Nanobody design against a type 1 glutamine amidotransferase domain-containing protein: a residue-by-residue review

The surface covered by this binder is a compact patch where helices meet loops on the target, a type 1 glutamine amidotransferase domain-containing protein from Streptomyces seoulensis. The binder is a nanobody, a single antibody domain that reaches its target mainly through three loops, CDR1, CDR2 and CDR3. All structures and binding outcomes described here were computed; none was measured in a laboratory.

Target sequence: MYDAICIPGGHAPMEDLAYDPDLGRILAEADALKKTIAPVCHGPAGLLSANLPGGRRLFEGRTLAAFSNEEEKLNGTAEYAPWLLQNMLTARGGKVDDVKAWAPHVIEDGNLLSGQNPASAGPLAEKVVFVLNSR

Starting nanobody sequence: QVQLVESGGGLVQAGGSLRLSCAASGSVSSINAMGWYRQAPGKQRDFLAVINRGGLTSYADSVKGRFTISRDNAKNTAYLQMNSLKVEDTAVYYCAALLSPDADYLYWGQGTQVTVSS

In silico complex, binder last:
């Protein structure tokens, strides 16, 4: 029994979680039940696994924060990444609304709570706790 | 495990300057990026500046042109030169470090108080 799914950062989500049918099913079920889904940093890559009935992505048309192209460049990982998270989410219909690299930034769009970068992890966690306590 | 210690804070009149230092110690074989943030009472922690190991920098728009971040990789130390200080710059200033490009959290210092008087 759970009230929220949190998806951590790091580059592993882009390789392991973006193409994981089991995660996709879990996220689609959580979304249908209006449970909180809270990715941070690179964690939004896991949302690429979640297809809803009719073939629509879970995040399509929704506003979210995700590790930005500017952050990949500053982190020194842009040339090593197999693809850029901001670009992929945007290409698949997400409204990625990132701010300045390394600035704390959290976006709430319904049950999707997202944090842009490692500095956003604390503020995101506080928001998740607040939302769960309001139910 | 990394420890970050800020220094150089204090009281300064508006229009003045301060230089903050952040010395990293512990398991610091390679620090990927170092940054500065600040937090005024009752407010969220604000980003100011970041510098990666190669010297590439980024600044918040609110401090661009007044603040300069630099680092000395041999000493694992970052600096924040703050010029043309305003009363609105009054806050606790925090150093942060990202040890690995794959890390998903920041190490934080304890903070140093900067107070700008009119």
């Amino acid at each position: 029994m759970y009230d929220a799914i949190c998806i951590p950062g790091g580059h592993a989500p882009m390789e392991d979680l973006a193409y994981d049918p089991d995660l996709g099913r879990i996220l689609a079920e959580a979304d249908a039940l209006k449970k909180t889904i809270a990715p941070v940093c690179h964690g939004p890559a896991g949302l690429l696994s979640a297809n809803l009935p009719g073939g629509r992505r879970l995040f399509e048309g929704r506003t979210l924060a995700a590790f930005s192209n500017e952050e990949e460049k500053l982190n020194g990982t842009a040339e090593y990444a197999p693809w850029l998270l901001q670009n992929m989410l945007t290409a698949r219909g997400g409204k990625v609304d990132d701010v300045k690299a390394w600035a704390p930034h959290v976006i709430e769009d319904g049950n999707l709570l997202s944090g842009q970068n490692p500095a956003s992890a604390g503020p995101l966690a506080e928001k998740v706790v607040f939302v769960l306590n309001s139910r | 495990q990394v420890q970050l210690v800020e220094s150089g804070g204090g009281l300064v009149q508006a229009g003045g300057s301060l230089r903050l230092s952040c010395a990293a110690s512990g398991s610091v074989s390679s620090i990927n990026a170092m940054g500065w943030y600040r937090q005024a009472p009752g407010k969220q922690r604000d980003f100011l500046a970041v510098i990666n190991r190669g010297g590439l920098t980024s600044y918040a728009d609110s401090v661009k042109g007044r603040f300069t971040i630099s680092r000395d990789n041999a000493k694992n130390t970052a600096y924040l030169q703050m010029n043309s200080l305003k009363v609105e710059d009054t806050a606790v200033y925090y150093c942060a470090a990202l040890l690995s490009p794959d890390a998903d959290y920041l190490y934080w210092g304890q903070g140093t108080q900067v107070t700008v008087s009119s």

Residues are numbered sequentially along each chain, not by an antibody scheme. The target patch is mixed in character. Its W102, L74, P104, P118 and A119 offer nonpolar surface, while E70, H11, N75 and K100 offer charge or hydrogen bonds. In the starting model, binder residues Y37, F47, V50 and L106 lay against target W102, N32 hydrogen-bonded to N75, N52 to the backbone of L74, and S58 to E70. Each design below was compared with the reference, meaning the best design up to that point.

1. The first design combined two mutations, I31->V in CDR1 and D104->L in CDR3. I31 had no steady contact with the target, and D104 sat against target G9. The design scored above the starting nanobody and became the reference. V31 still made no steady contact, whereas L104 reached a pocket lined by target C41, H42 and F67. Binder D102 now bonded to H11 backbone to backbone instead of through its side chain, and Y37 and L106 lost their contacts with W102. A nonpolar side chain probably suits that pocket better than a charged one, but the two mutations were not tested apart.

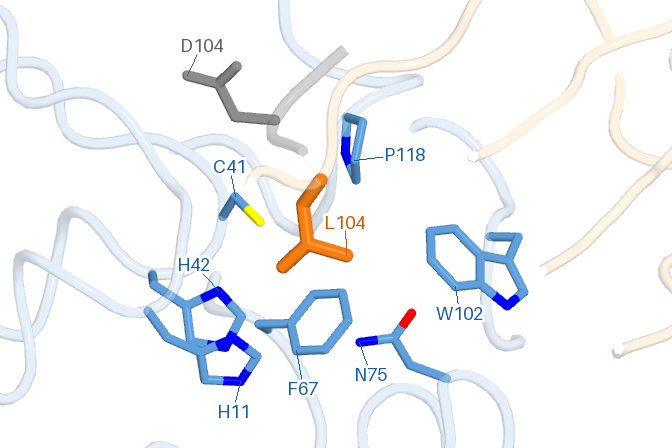
Close-up of D104->L near target C41, H42 and F67, with the old side chain in gray, the new one in orange and the target's residues in blue. Each close-up shows one of several predicted models, with close polar atoms joined by dashes; some don't hold up in repeat predictions, and the text doesn't count them.

2. The next design carried S58->R in CDR2. In the reference, S58 was a small side chain resting on target L74, close to E70 and K100. The mutation was predicted to impair binding severely, so the reference stood. The model gave no reliable placement for R58, so its contacts cannot explain the result. One plausible inference is that a long, charged side chain is too large for a spot that serine fills comfortably.

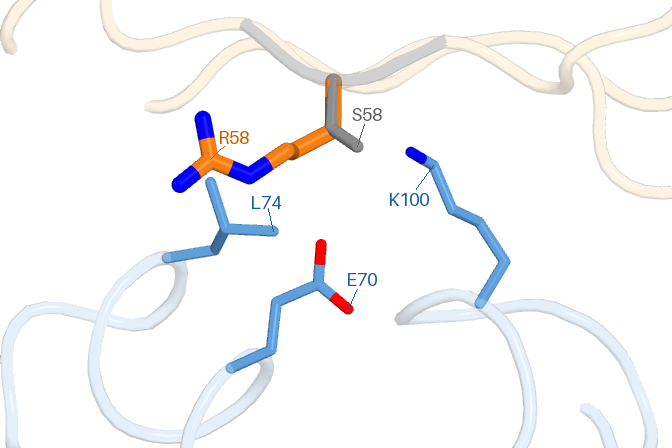
Close-up of S58->R, laid onto the earlier design's pose, with target E70, L74 and K100.

3. N52->W, also in CDR2, replaced a side chain that hydrogen-bonded to the backbone of target L74. By the score this design was inferior to the reference, which was kept. W52 retained that hydrogen bond and added packing against L74, N75 and W102, while neighboring S58 lost its contact with L74. The contact list alone would suggest a gain, so it does not account for the drop; the cost of fitting so bulky a side chain is a possible reason.

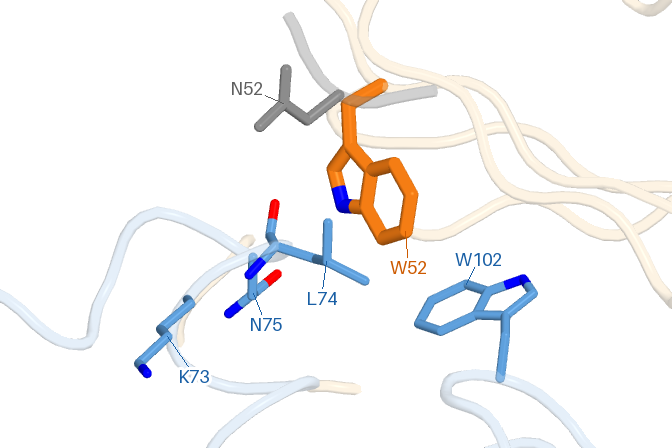
Close-up of N52->W beside target L74, N75 and W102.

4. Two CDR3 mutations came together here, P101->Y and L104->S. In the reference, the backbone of P101 hydrogen-bonded to target H11 and N75, and L104 filled the pocket formed by C41, H42 and F67. The pair scored below the reference and was not carried forward. Y101 made no steady contact, and S104 touched only G9. Binder D102 also lost its backbone bond to H11, although Y37 regained W102, L56 met K73 and S58 bonded to E70. Small, polar serine is probably a poor substitute for leucine in a nonpolar pocket, but Y101 may share the blame.

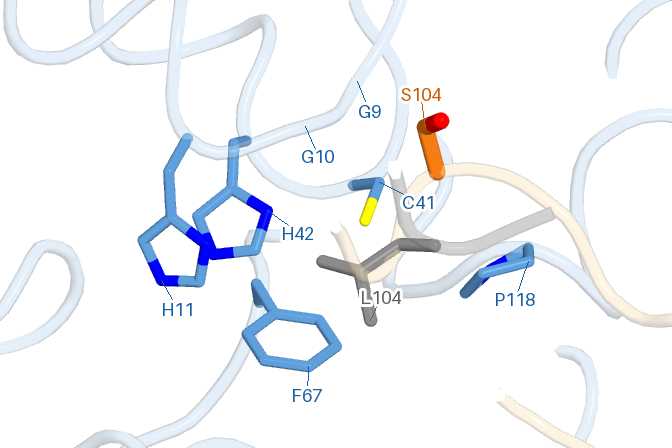
Close-up of L104->S near target G9, C41, H42 and F67.

5. This design paired N32->T in CDR1 with N52->V in CDR2. N32 hydrogen-bonded to both the side chain and the backbone of target N75, and N52 to the backbone of L74. Predicted binding fell far below that of the reference, which remained in place. T32 made no steady contact, and V52 kept only packing against L74. D102 lost its bond to H11 as well, while L104 shifted from C41 toward P8 and L106 touched W102. The loss of polar contacts at both mutated positions is the likeliest reason, though their shares cannot be separated.

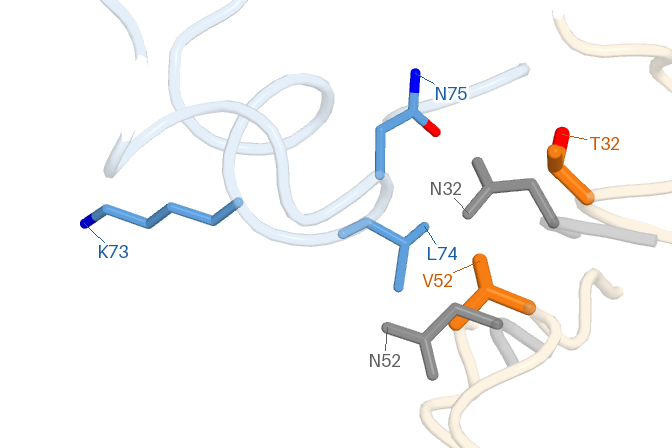
Close-up of N32->T and N52->V beside target L74 and N75.

6. A33->I enlarged a CDR1 side chain that had no steady contact with the target in the reference. This design was predicted to improve binding and became the new reference, carrying V31, I33 and L104. I33 now packed against target L74 and W102. Elsewhere, binder D61 formed a salt bridge with K100, and the side chain of D102 again bonded to H11, in place of the backbone bond. S58 gave up L74 and L104 gave up C41. The likely benefit is the added nonpolar contact from isoleucine, perhaps helped by the changes around it.

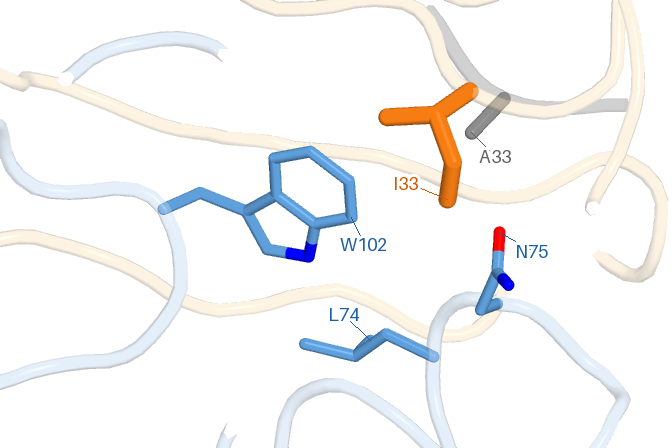
Close-up of A33->I against target L74 and W102, with N75 nearby.

7. I33->L and S58->Y were introduced together. In the reference, I33 packed on target L74 and W102, and S58 hydrogen-bonded to E70. The result was far inferior by the score, and the reference did not change. L33 kept W102 but lost L74. Y58 still bonded to E70 and also lay against L74, K100 and A101. Around them, F47 lost its packing on K100 and the backbone of Y59 lost its hydrogen bond there, though D61 now packed on that lysine. The larger side chain at 58 may have crowded its neighbors, but the effect of L33 was not isolated.

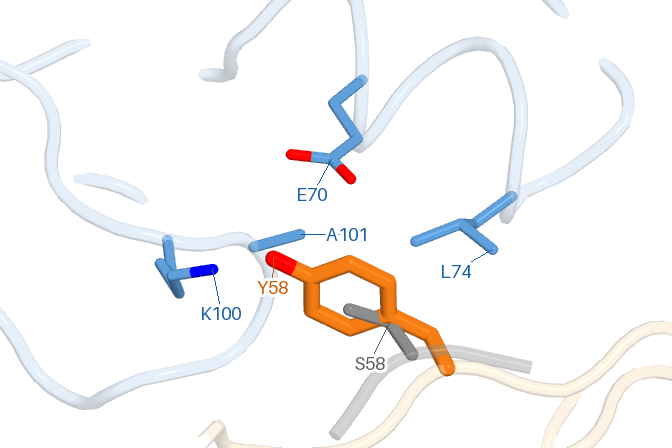
Close-up of S58->Y among target E70, L74, K100 and A101.

8. Here I33->K was joined by L104->V. I33 lay on target L74 and W102, while L104 by this stage rested on G9. The design scored far below the reference and was set aside. K33 hydrogen-bonded to N75 and packed on N75 and W102, but N32 lost both of its bonds to N75 and F47 lost K100. V104 stayed against G9. A charged lysine probably fits poorly where isoleucine had nonpolar neighbors, although a contribution from V104 cannot be excluded.

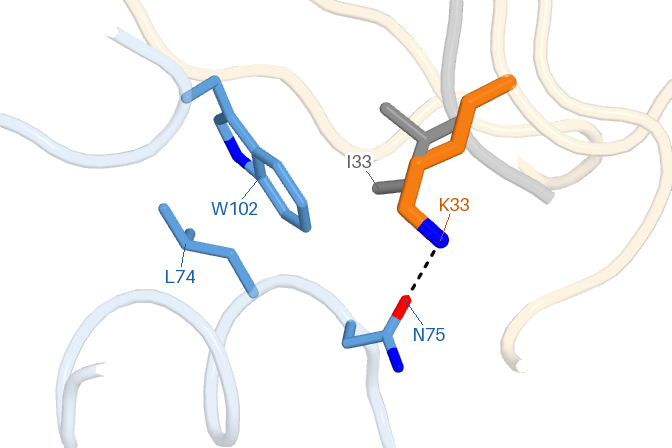
Close-up of I33->K with target L74, N75 and W102.

9. N32->H in CDR1 was combined with Y105->P in CDR3. N32 made its two hydrogen bonds to target N75, and Y105 only grazed P118. The score was about level with that of the reference, which was retained. H32 preserved both hydrogen bonds and packed on N75 too, while P105 made no steady contact. L104 gained P118, but D61 lost its salt bridge with K100. Histidine can also hydrogen-bond, which may be why the exchange was tolerated.

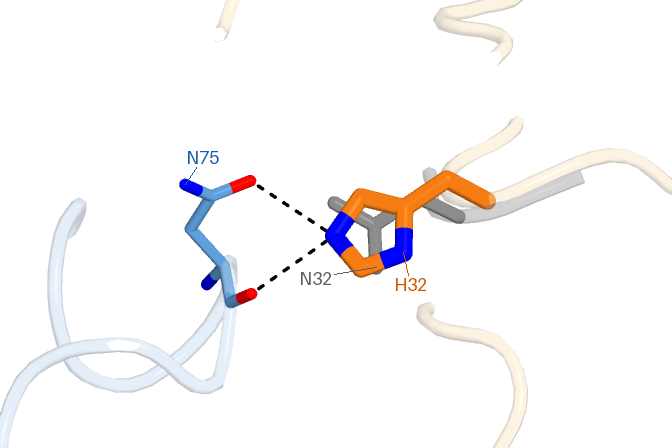
Close-up of N32->H beside target N75.

10. L98->Y changed a CDR3 residue that packed on target W102 and P118. Predicted binding was essentially unchanged, and the reference stayed as it was. Y98 kept both contacts, while N32 lost its bond to the backbone of N75 but not the one to its side chain. An aromatic ring can evidently cover the same nonpolar surface in the model, which probably explains the near-tie.

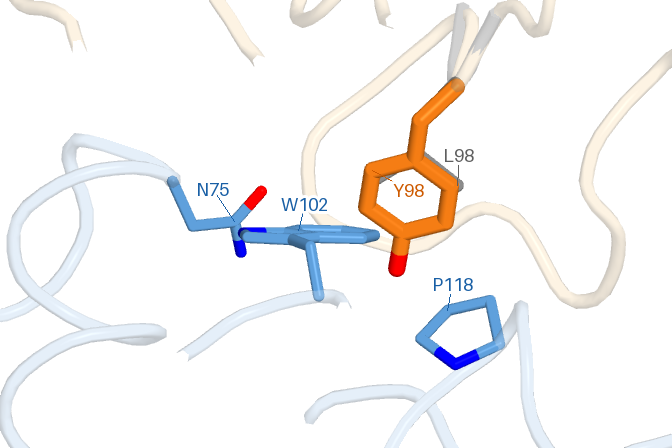
Close-up of L98->Y against target W102 and P118, with N75 nearby.

11. This design brought together I33->R and L98->T. I33 packed on target L74 and W102, and L98 on W102 and P118. The pair was predicted to impair binding badly, so the reference was kept. R33 bonded to N75 and still touched W102, but L74 was lost, and T98 made no steady contact. N32 also lost both bonds to N75, and F47 lost K100. Placing charge at 33 while giving up nonpolar contact at 98 is a reasonable explanation, with the two effects unresolved.

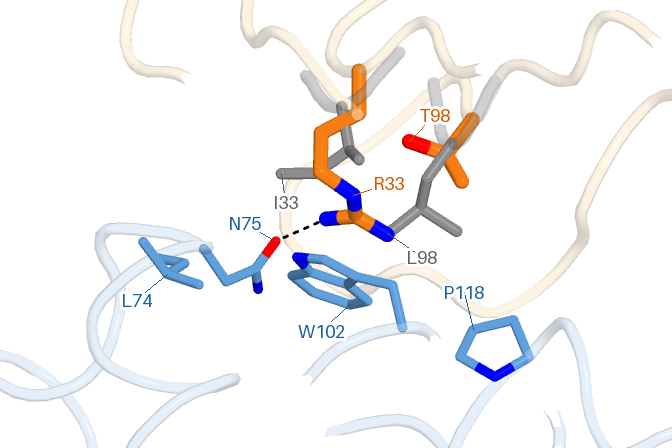
Close-up of I33->R and L98->T near target L74, N75, W102 and P118.

12. Y105->F removed the hydroxyl group from a CDR3 side chain that only brushed target P118. The design scored about the same as the reference and did not replace it. F105 made no steady contact with the target. With so little interaction there to begin with, a small effect is unsurprising.

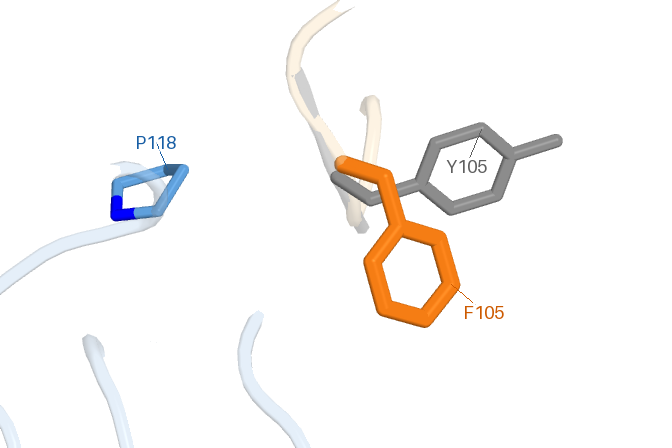
Close-up of Y105->F near target P118.

13. Two CDR2 mutations, L56->G and S58->R, were made together. L56 packed on target L74, and S58 hydrogen-bonded to E70. By the score the design was much inferior to the reference, which again stood. Neither new residue could be placed reliably, so the contacts offer no direct explanation. Glycine has no side chain with which to replace leucine's nonpolar contact, and arginine is much bulkier than serine; either change could have contributed.

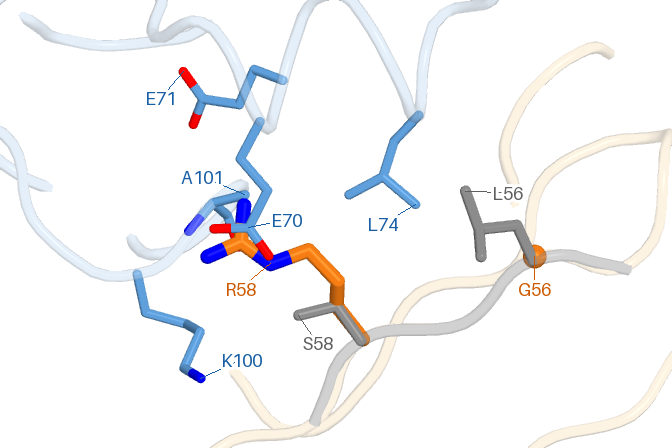
Close-up of L56->G and S58->R, laid onto the earlier design's pose, with target E70, L74 and K100.

14. L98->H put a more polar ring in the CDR3 position that packed on target W102 and P118. There was no clear difference in score, and the reference was unchanged. H98 held both contacts, and L106 gained W102, while N32 lost its bond to the backbone of N75. Histidine's ring is probably large enough to preserve the packing.

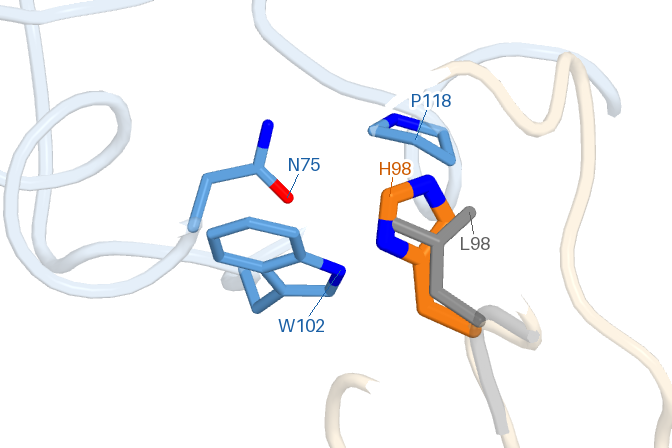
Close-up of L98->H against target W102 and P118, with N75 nearby.

15. L98->V shortened the same side chain, which in the reference touched target W102 and P118. The design came out roughly equal to the reference, and no change was carried forward. V98 kept W102 but not P118. L104 gained C41 and F67, while D102 lost its hydrogen bond to H11. Valine remains nonpolar, so the retained contact with W102 may be enough at this position.

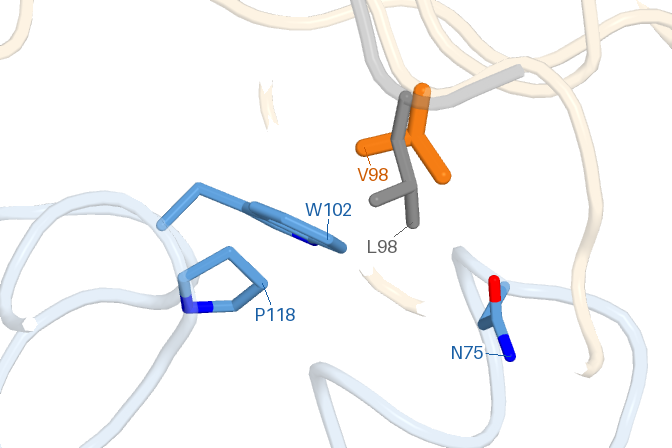
Close-up of L98->V near target W102 and P118, with N75 nearby.

16. D102->H replaced an acidic CDR3 side chain that hydrogen-bonded to target H11. Its score was on a par with that of the reference, which was not replaced. H102 kept a hydrogen bond to H11 and also packed against it. The preserved bond may explain why losing the acidic group made little difference.

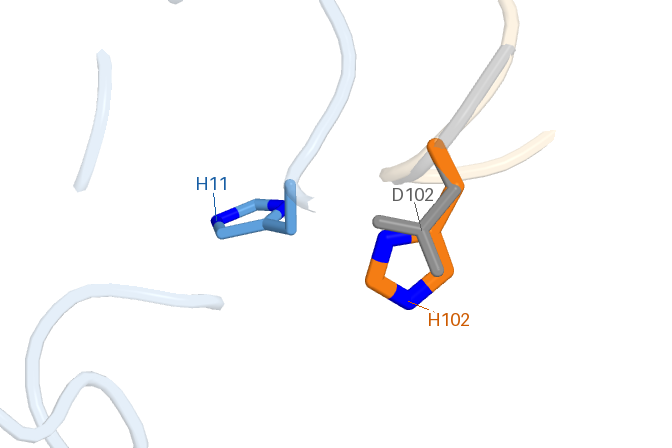
Close-up of D102->H beside target H11.

The best design overall was therefore the one from the sixth paragraph, which differs from the starting nanobody by I31->V, A33->I and D104->L. It was predicted to bind far better than the start, and its modelled interface was confident.

Best nanobody sequence: QVQLVESGGGLVQAGGSLRLSCAASGSVSSVNIMGWYRQAPGKQRDFLAVINRGGLTSYADSVKGRFTISRDNAKNTAYLQMNSLKVEDTAVYYCAALLSPDALYLYWGQGTQVTVSS

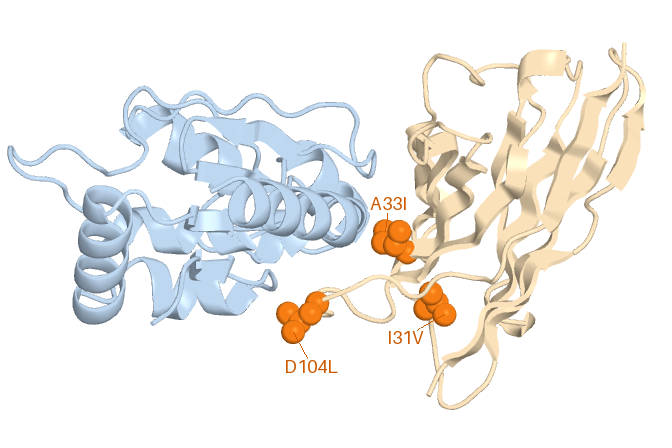
The whole complex of the best design, with the target in pale blue, the binder in pale orange and the side chains that differ from the start as orange spheres.

What this target wants, as far as the predictions show, is a nonpolar center with well-placed polar contacts around it. At binder position 33 they favor isoleucine, which meets target L74 and W102. Lysine, arginine and leucine there all appeared in much poorer designs, but always with a second mutation. Position 58 favors small, polar serine near E70: arginine alone was strongly unfavorable, and tyrosine fared badly in a pair.

Position 32 should keep a side chain that hydrogen-bonds to N75; asparagine does so, and histidine was tolerated alongside Y105->P. At 52, asparagine's bond to the backbone of L74 looks worth keeping, since tryptophan scored lower even with that bond intact. Leucine at 56 also covers L74, though its own value was never isolated.

In CDR3, leucine at 104 is favored over the original aspartate, with the caveat that it arrived with I31->V. Position 98 accepts leucine, tyrosine, histidine or valine, all of which keep contact with W102. Position 102 can be aspartate or histidine, each able to bond to H11, and 105 appears to matter little. The predictions advise most clearly against bulk at 58 and, more tentatively, against positive charge at 33 and the loss of hydrogen bonding at 32 and 52.